Target, the RING finger and CHY zinc finger domain-containing protein 1-like protein: MGVDYYNVLKVDRNATDDDLKRAYRKLAMKWHPDKNPNNKKEAEANFKQISEAYEASLPFSLFLFDR

Starting binder, a nanobody numbered sequentially from its first residue: EVQLVESGGGLVQPGGSLRLSCAASDYSSNIGRMGWYRQAPGKGREFVAAIPLYVKARYADSVKGRFTISRDNSKNTVYLQMNSLRAEDTAVYYCAATTIFNEDDVYWGQGTQVTVSS

A model of the two together, with the target as the first chain:
Amino acid sequence: MGVDYYNVLKVDRNATDDDLKRAYRKLAMKWHPDKNPNNKKEAEANFKQISEAYEASLPFSLFLFDR
Amino acid sequence: EVQLVESGGGLVQPGGSLRLSCAASDYSSNIGRMGWYRQAPGKGREFVAAIPLYVKARYADSVKGRFTISRDNSKNTVYLQMNSLRAEDTAVYYCAATTIFNEDDVYWGQGTQVTVSS
Repeated sequence: MGVDYYNVLKVDRNATDDDLKRAYRKLAMKWHPDKNPNNKKEAEANFKQISEAYEASLPFSLFLFDR
Repeated sequence: EVQLVESGGGLVQPGGSLRLSCAASDYSSNIGRMGWYRQAPGKGREFVAAIPLYVKARYADSVKGRFTISRDNSKNTVYLQMNSLRAEDTAVYYCAATTIFNEDDVYWGQGTQVTVSS
């Protein structure tokens, strides 16, 4: 699937894992449904999109909790 | 602070099944990835399975095809369906989670004992 997660997360194609994490954190704070009580439907859609992009961008190590 | 509460452990015969549950007790927290680790006596903690918010779950090779992780995001609850259990699956099973806004902090449950014995 051709989701361009660099474009969705608004980062350079040379972004590091830390850059991706920081970009995701910023966008998640903006679009989280709890932060958008008067626009939940749009916020949920945007939050889903940025979360999917972020989760797709990281290697299997994202699934490990003991780094 | 996120608190995770596991349930569903117990004693089961080889070939049997158990379903574990883990709920975040504080819905004000924004839970990100959730997963399961296990620790057998005298061994280190071992990855079992994890499931992020939207993309596919991942599993340790030793449990693929037998265990299924799932989640209900409306309840901040993760489940582990364990089928075809074997003696080597005997362990304390720990739920783990991160928050969306701070993925470097990992929260752990207290653990639930699973014992597979005839």

The structures and binding effects described here are all inferred by computation; none has been observed in an experiment.

### Step 1: A96L, E103H, D104N

All three mutations sit in CDR3. In the starting design, A96 packs against the target's F65, E103 hydrogen-bonds to the target's Y54 and packs on it, and D104 forms a salt bridge with the target's K21. Predicted binding is reduced, so the starting design stays the best so far. The model finds no reliable placement for the variant, so contacts cannot say which mutation is responsible.

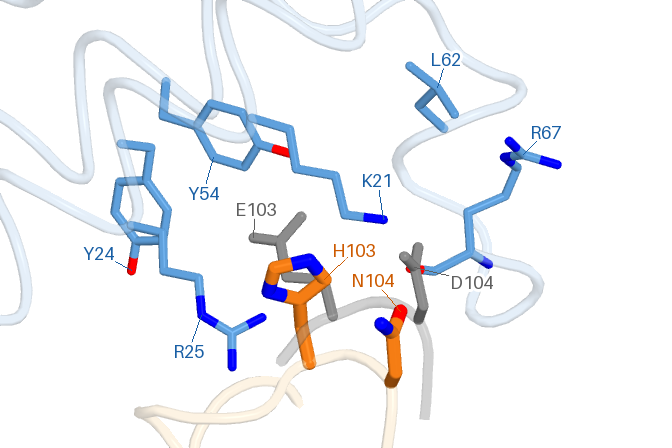
E103H and D104N near K21, Y24, R25 and Y54 of the target, with old side chains gray, new ones orange and target residues blue. Throughout, dashed lines are the polar contacts of just the one model drawn; the text follows the consensus of the predictions, so the two can differ.

### Step 2: G35M, P52N, E103W

G35, in CDR1, only grazes the target's F65. P52, in CDR2, packs on the target's E55 and F63, and E103 makes its contacts with the target's Y54. The variant ranks lower in predicted binding than the best design so far, and is dropped. Its position on the target is unresolved. One plausible cost is G35M, which puts a bulky side chain where glycine had none.

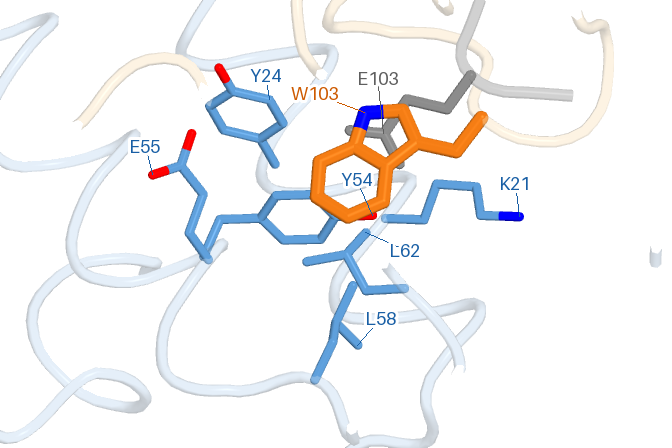
E103W laid onto the earlier design's pose, near K21, Y24, Y54 and E55 of the target.

### Step 3: A96I, T98V, D104Q

A96 and T98 both pack on the target's F65, while D104 holds its salt bridge with K21. Together, these CDR3 mutations are expected to enhance affinity, and the variant becomes the best design so far. Yet none of the three new side chains keeps a lasting contact with the target. Binder Y37 also stops packing on the target's D66, and E103 loses its contacts with the target's Y54. The contacts do not explain the gain.

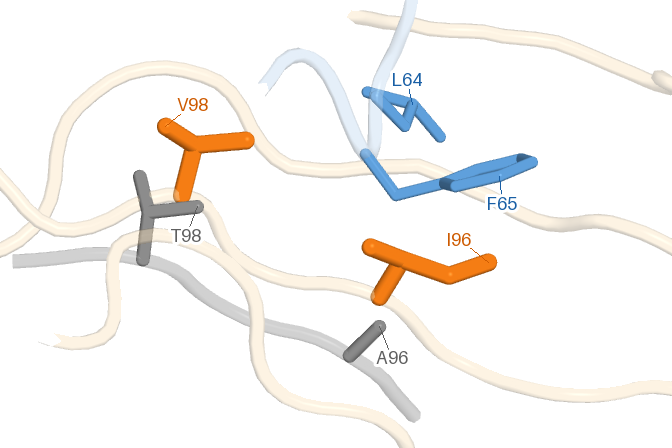
A96I and T98V beside L64 and F65 of the target.

### Step 4: R33Q, Y54W, I100E

In the best design so far, R33 (CDR1) packs on the target's L58 and L62. Y54 (CDR2) packs on the target's K48, S51 and E52, and its backbone hydrogen-bonds to E55. I100 (CDR3) packs on the target's Y24 and F47, with a backbone hydrogen bond to R25. Predicted binding is much reduced, and the mutations are not kept. No trustworthy pose emerges. A likely contributor is I100E, which sets a charge against the aromatic rings of Y24 and F47.

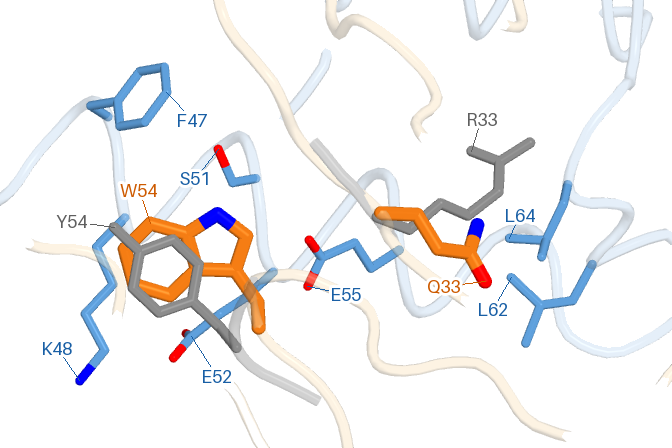
R33Q and Y54W laid onto the earlier design's pose, near F47, K48, S51, E52, E55 and L62 of the target.

### Step 5: I96L, F101I, N102R

These are CDR3 mutations again. I96 has no lasting target contact, F101 packs on the target's A28, M29 and H32, and the backbone of N102 hydrogen-bonds to R25. The trio is expected to reduce affinity relative to the best design so far, which stays in place. L96 now reaches the target's F65 and R102 keeps the backbone bond, but I101 touches only M29. The smaller, non-aromatic side chain at 101 probably covers less of this surface.

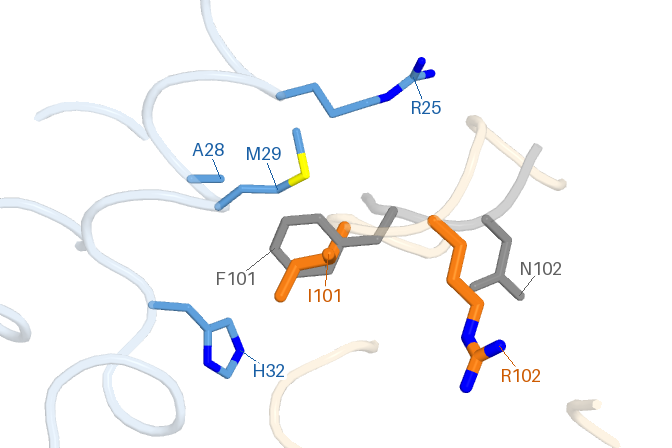
F101I and N102R near R25, A28, M29 and H32 of the target.

### Step 6: V55I, I100W, D105R

V55 (CDR2) packs on the target's E55 and bonds to it through its backbone. I100 sits against Y24 and F47 of the target, and D105 (CDR3) forms salt bridges with K21 and R25. The variant ranks far lower in predicted binding and goes no further. The model cannot settle where it sits. D105R probably hurts, since it turns a negative charge facing two positive residues into a positive one.

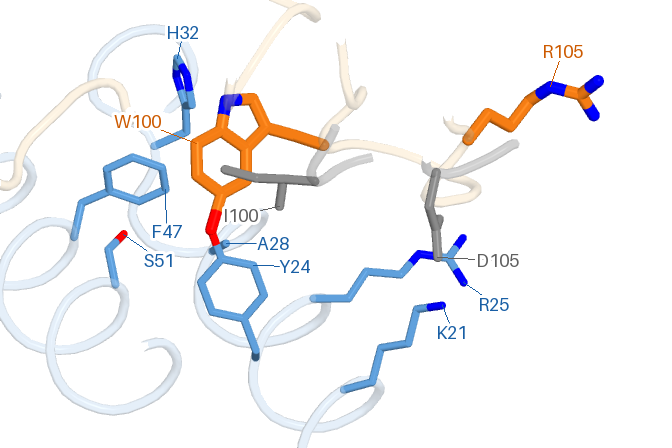
I100W and D105R near K21, Y24, R25 and F47 of the target.

### Step 7: S29G, G35D, D105G

S29 and G35 are in CDR1: the first brushes the target's H32 and F47, the second has no steady contact. D105 holds its salt bridges with K21 and R25. Predicted binding is reduced, leaving the best design so far unchanged. The binder shifts on the target, G29 still grazes H32, and neither D35 nor G105 makes a lasting contact. Loss of the negative charge at 105 is a plausible cause, though the mutations are not separated.

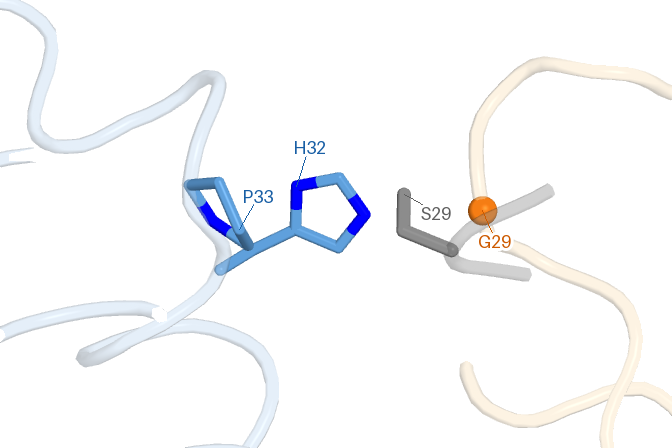
S29G near H32 and P33 of the target.

### Step 8: G32Q, E103P, Q104D

None of the residues replaced here, G32 in CDR1 and E103 and Q104 in CDR3, has a steady target contact. With all three mutations, predicted binding is greatly improved, and this becomes the best design so far. The pose shifts. Q32 packs on the target's Y24 and hydrogen-bonds to E55, P103 packs on K21 and R25, and D104 regains the salt bridge with K21, though it lies near the like-charged D18. Binder Y37 gains contacts with F63 and D66, while I100 leaves Y24. The new polar and charged pairings probably help, but the credit is shared.

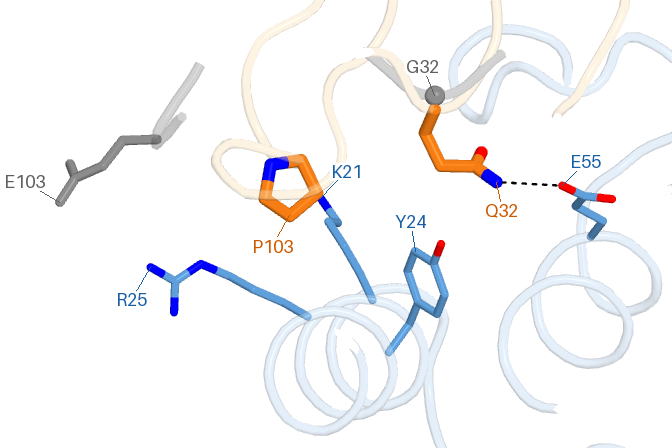
G32Q and E103P near K21, Y24, R25 and E55 of the target, with the old binder laid onto the new pose.

### Step 9: R33K, G35I, Y54F

R33 packs on the target's L58 and L62, and its side chain hydrogen-bonds to the backbone of L62. G35 grazes F63. Binder Y54 packs on the target's F47, K48, S51 and E52, with its backbone bonded to E55. The variant is expected to reduce affinity strongly, and is set aside. K33 gains a salt bridge with E55, but F54 loses E52 and the backbone bond, I35 touches nothing steadily, and the pose shifts. Binder Y37 also loses D66, and A50 loses L62. These losses may outweigh the new salt bridge and some new CDR3 contacts with K21 and R25.

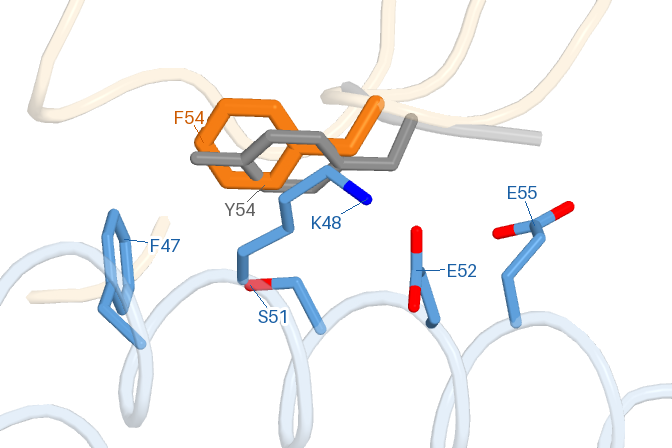
Y54F near F47, K48, S51, E52 and E55 of the target.

### Step 10: V55I, I96A, P103E

V55 packs on the target's E52 and E55 and keeps its backbone bond to E55. I96 packs on F63 and F65, and P103 on K21 and R25. Against the best design so far, the variant ranks far lower in predicted binding, so nothing carries over. I55 reproduces the contacts of V55, and A96 keeps only F65. E103 keeps K21 but trades R25 for packing and a hydrogen bond with the target's Y54. Small gains and losses elsewhere roughly offset each other, so the contacts do not account for so large a drop.

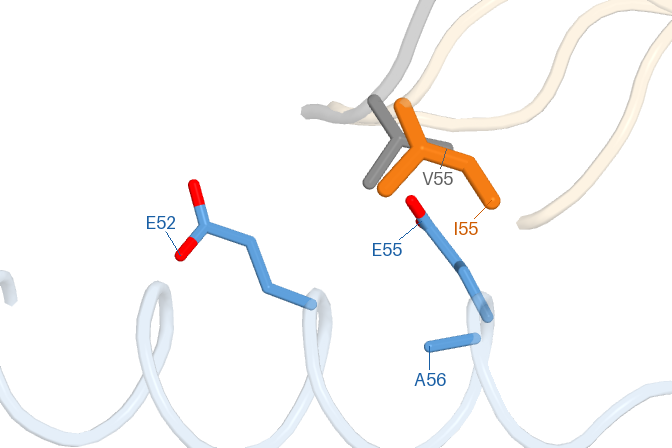
V55I near E52, E55 and A56 of the target.

### Step 11: R33L, A50I, I100R

R33 holds L58 and L62 of the target, including its side-chain bond to the backbone of L62. A50 (CDR2) packs on L62, and I100 on F47. Predicted binding falls sharply, and the best design so far remains. I50 still packs on L62, and R100 keeps F47 while adding a backbone bond to Y24. L33, however, retains only L58. Leucine cannot make the hydrogen bond that arginine made, which is one likely cost.

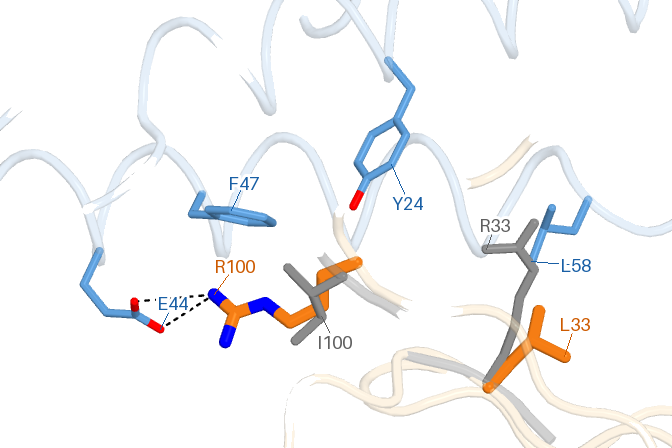
R33L and I100R near Y24, E44, F47 and L58 of the target, with the old binder laid onto the new pose.

### Step 12: P52G, Y54P, D104K

P52 packs on the target's E55 and L62. Binder Y54 covers F47, K48, S51 and E52 and bonds to E55 through its backbone, while D104 pairs with K21. The combination is expected to reduce affinity by a wide margin and is rejected. The predicted placement is too uncertain to read contacts from. D104K likely contributes, as it brings a positive charge up to the positive K21.

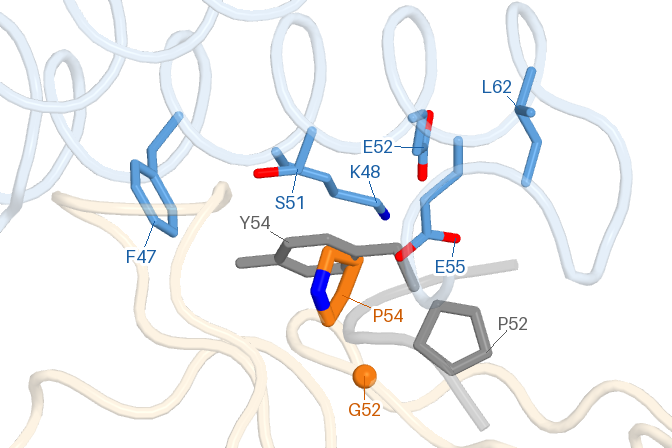
P52G and Y54P near F47, K48, S51, E52, E55 and L62 of the target.

### Step 13: G35R, L53F, F101I

G35 barely meets the target's F63. L53 (CDR2) packs on F47, with a backbone bond to E55. F101 packs on A28, M29, H32 and K35, and its backbone bonds to R25. Predicted binding is strongly reduced, and the best design so far stands. Again the model gives no dependable pose. G35R may be part of the problem, since it adds a large, charged side chain beside an aromatic residue.

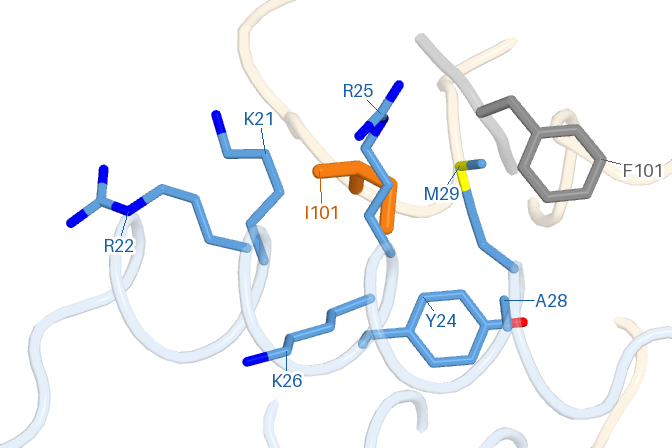
F101I laid onto the earlier design's pose, near K21, Y24, R25, A28 and M29 of the target.

### Step 14: R58K, F101Y, N102D

R58 (CDR2) packs on the target's F60 and L62, and its side chain hydrogen-bonds to the backbone of F60. F101 lies against A28, M29, H32 and K35, while N102 has no steady contact. The variant ranks far below the best design so far in predicted binding and is discarded. Its pose is unresolved. F101Y may cost something by adding a polar group to a side chain that rests partly on nonpolar A28 and M29.

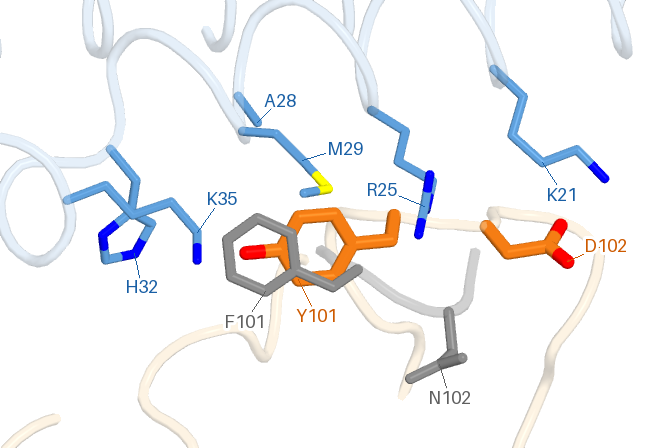
F101Y and N102D laid onto the earlier design's pose, near K21, R25, A28, M29, H32 and K35 of the target.

### Step 15: S29R, G35A, Y54H

The backbone of S29 bonds to the target's H32, G35 grazes F63, and binder Y54 packs on F47, K48, S51 and E52 with its backbone bond to E55. Affinity is expected to drop heavily, so the mutations are not adopted. R29 keeps the backbone bond and gains a salt bridge with D34, though it sits near the like-charged K40. H54 loses only F47, A35 touches nothing steadily, and I100 regains Y24. Binder Y37 loses F65 and D66, which may matter more than the new salt bridge.

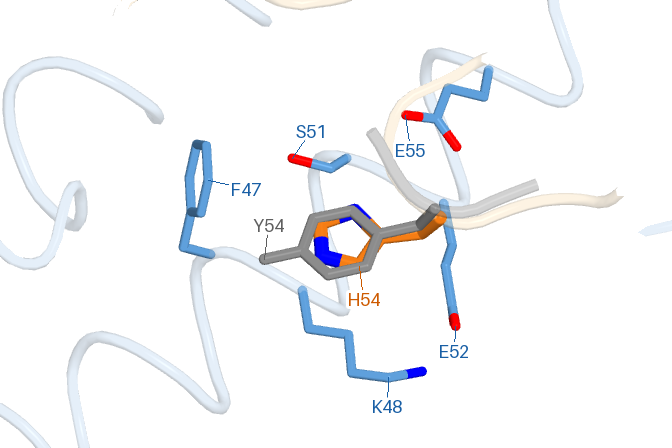
Y54H near F47, K48, S51, E52 and E55 of the target.

### Step 16: V55I, I96A, F101Y

V55 sits on the target's E52 and E55, I96 on F63 and F65, and F101 on A28, M29, H32 and K35 with its backbone bond to R25. Predicted binding is again much reduced, and the best design so far is retained. I55 matches V55 in its contacts, and A96 keeps F63 alone. Y101 preserves the backbone bond but packs only on M29. The more polar ring probably suits this patch less well.

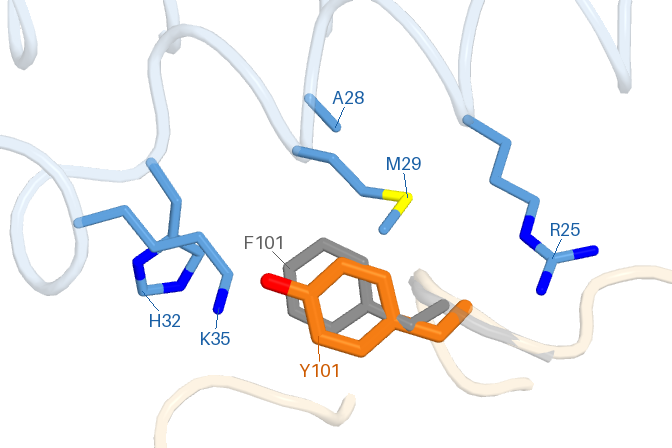
F101Y near R25, A28, M29, H32 and K35 of the target.

### Step 17: V55T, I96A, T99L

V55 and I96 start from the same contacts as in the previous step, and T99 (CDR3) has no steady one. This variant ranks higher in predicted binding and becomes the best design so far. T55 keeps everything V55 had and adds a further hydrogen bond to the target's E55. A96 retains only F63, L99 still touches nothing steadily, and binder Y37 gains a hydrogen bond to S61. Threonine's polar side chain offers E55 something that valine and isoleucine cannot, a likely but not isolated reason for the gain.

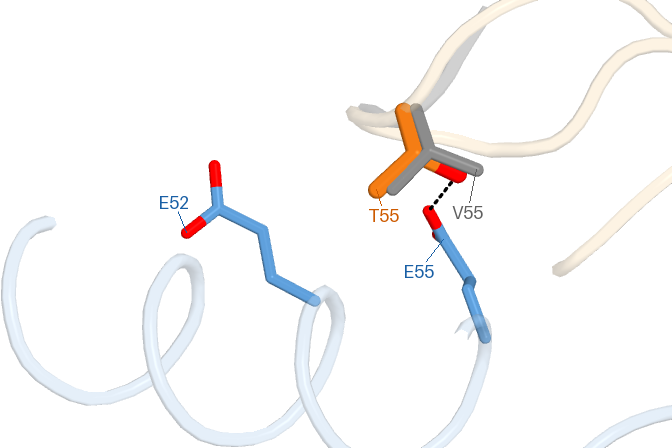
V55T near E52 and E55 of the target.

### The overall best

The design from step 17 is the best overall, with predicted binding far better than the start. It differs from the start by G32Q, V55T, T98V, T99L and E103P; positions 96 and 104 have returned to A and D.

Final binder: EVQLVESGGGLVQPGGSLRLSCAASDYSSNIQRMGWYRQAPGKGREFVAAIPLYTKARYADSVKGRFTISRDNSKNTVYLQMNSLRAEDTAVYYCAAVLIFNPDDVYWGQGTQVTVSS

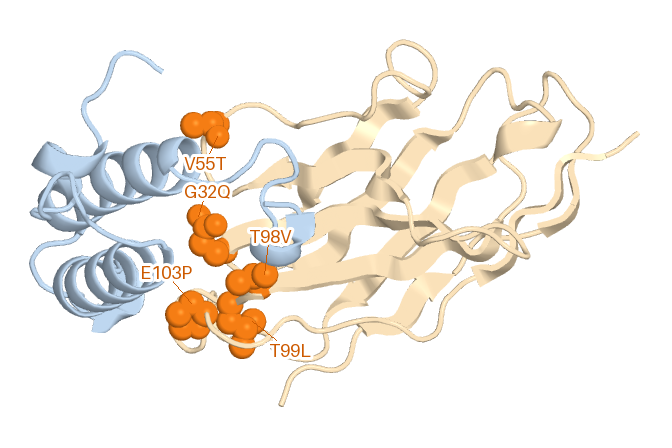
The whole final complex, with the target pale blue, the binder pale orange and the side chains that differ from the start shown as orange spheres.

### What this target wants from a binder

The predictions favor an aromatic side chain at 101 against the target's A28, M29, H32 and K35. Phenylalanine serves best there; I and Y both accompany losses. Tyrosine at 54 is favored over W, F, P and H for the surface from F47 to E55. Arginine at 33, which combines packing on L58 and L62 with a hydrogen bond, is favored over Q, K and L.

Near the target's E55, polar side chains look useful: Q32 and T55 both hydrogen-bond to it, whereas V55I appears only in variants that rank far lower. Near K21 and R25, the predictions favor P103 with an acid at 104. The evidence on 104 is mixed, because D104Q also came with an improvement, but D104K came with a large loss. Smaller hydrophobic residues at 96 and 98 suit the phenylalanines at F63 and F65, though the best choice at 96 seems to depend on its neighbors.

The predictions advise against filling G35, where every replacement tried came with a loss, and against E, W or R in place of I100. Nearly all these mutations were tested in groups, so each lesson is a lead to test alone, not a settled rule.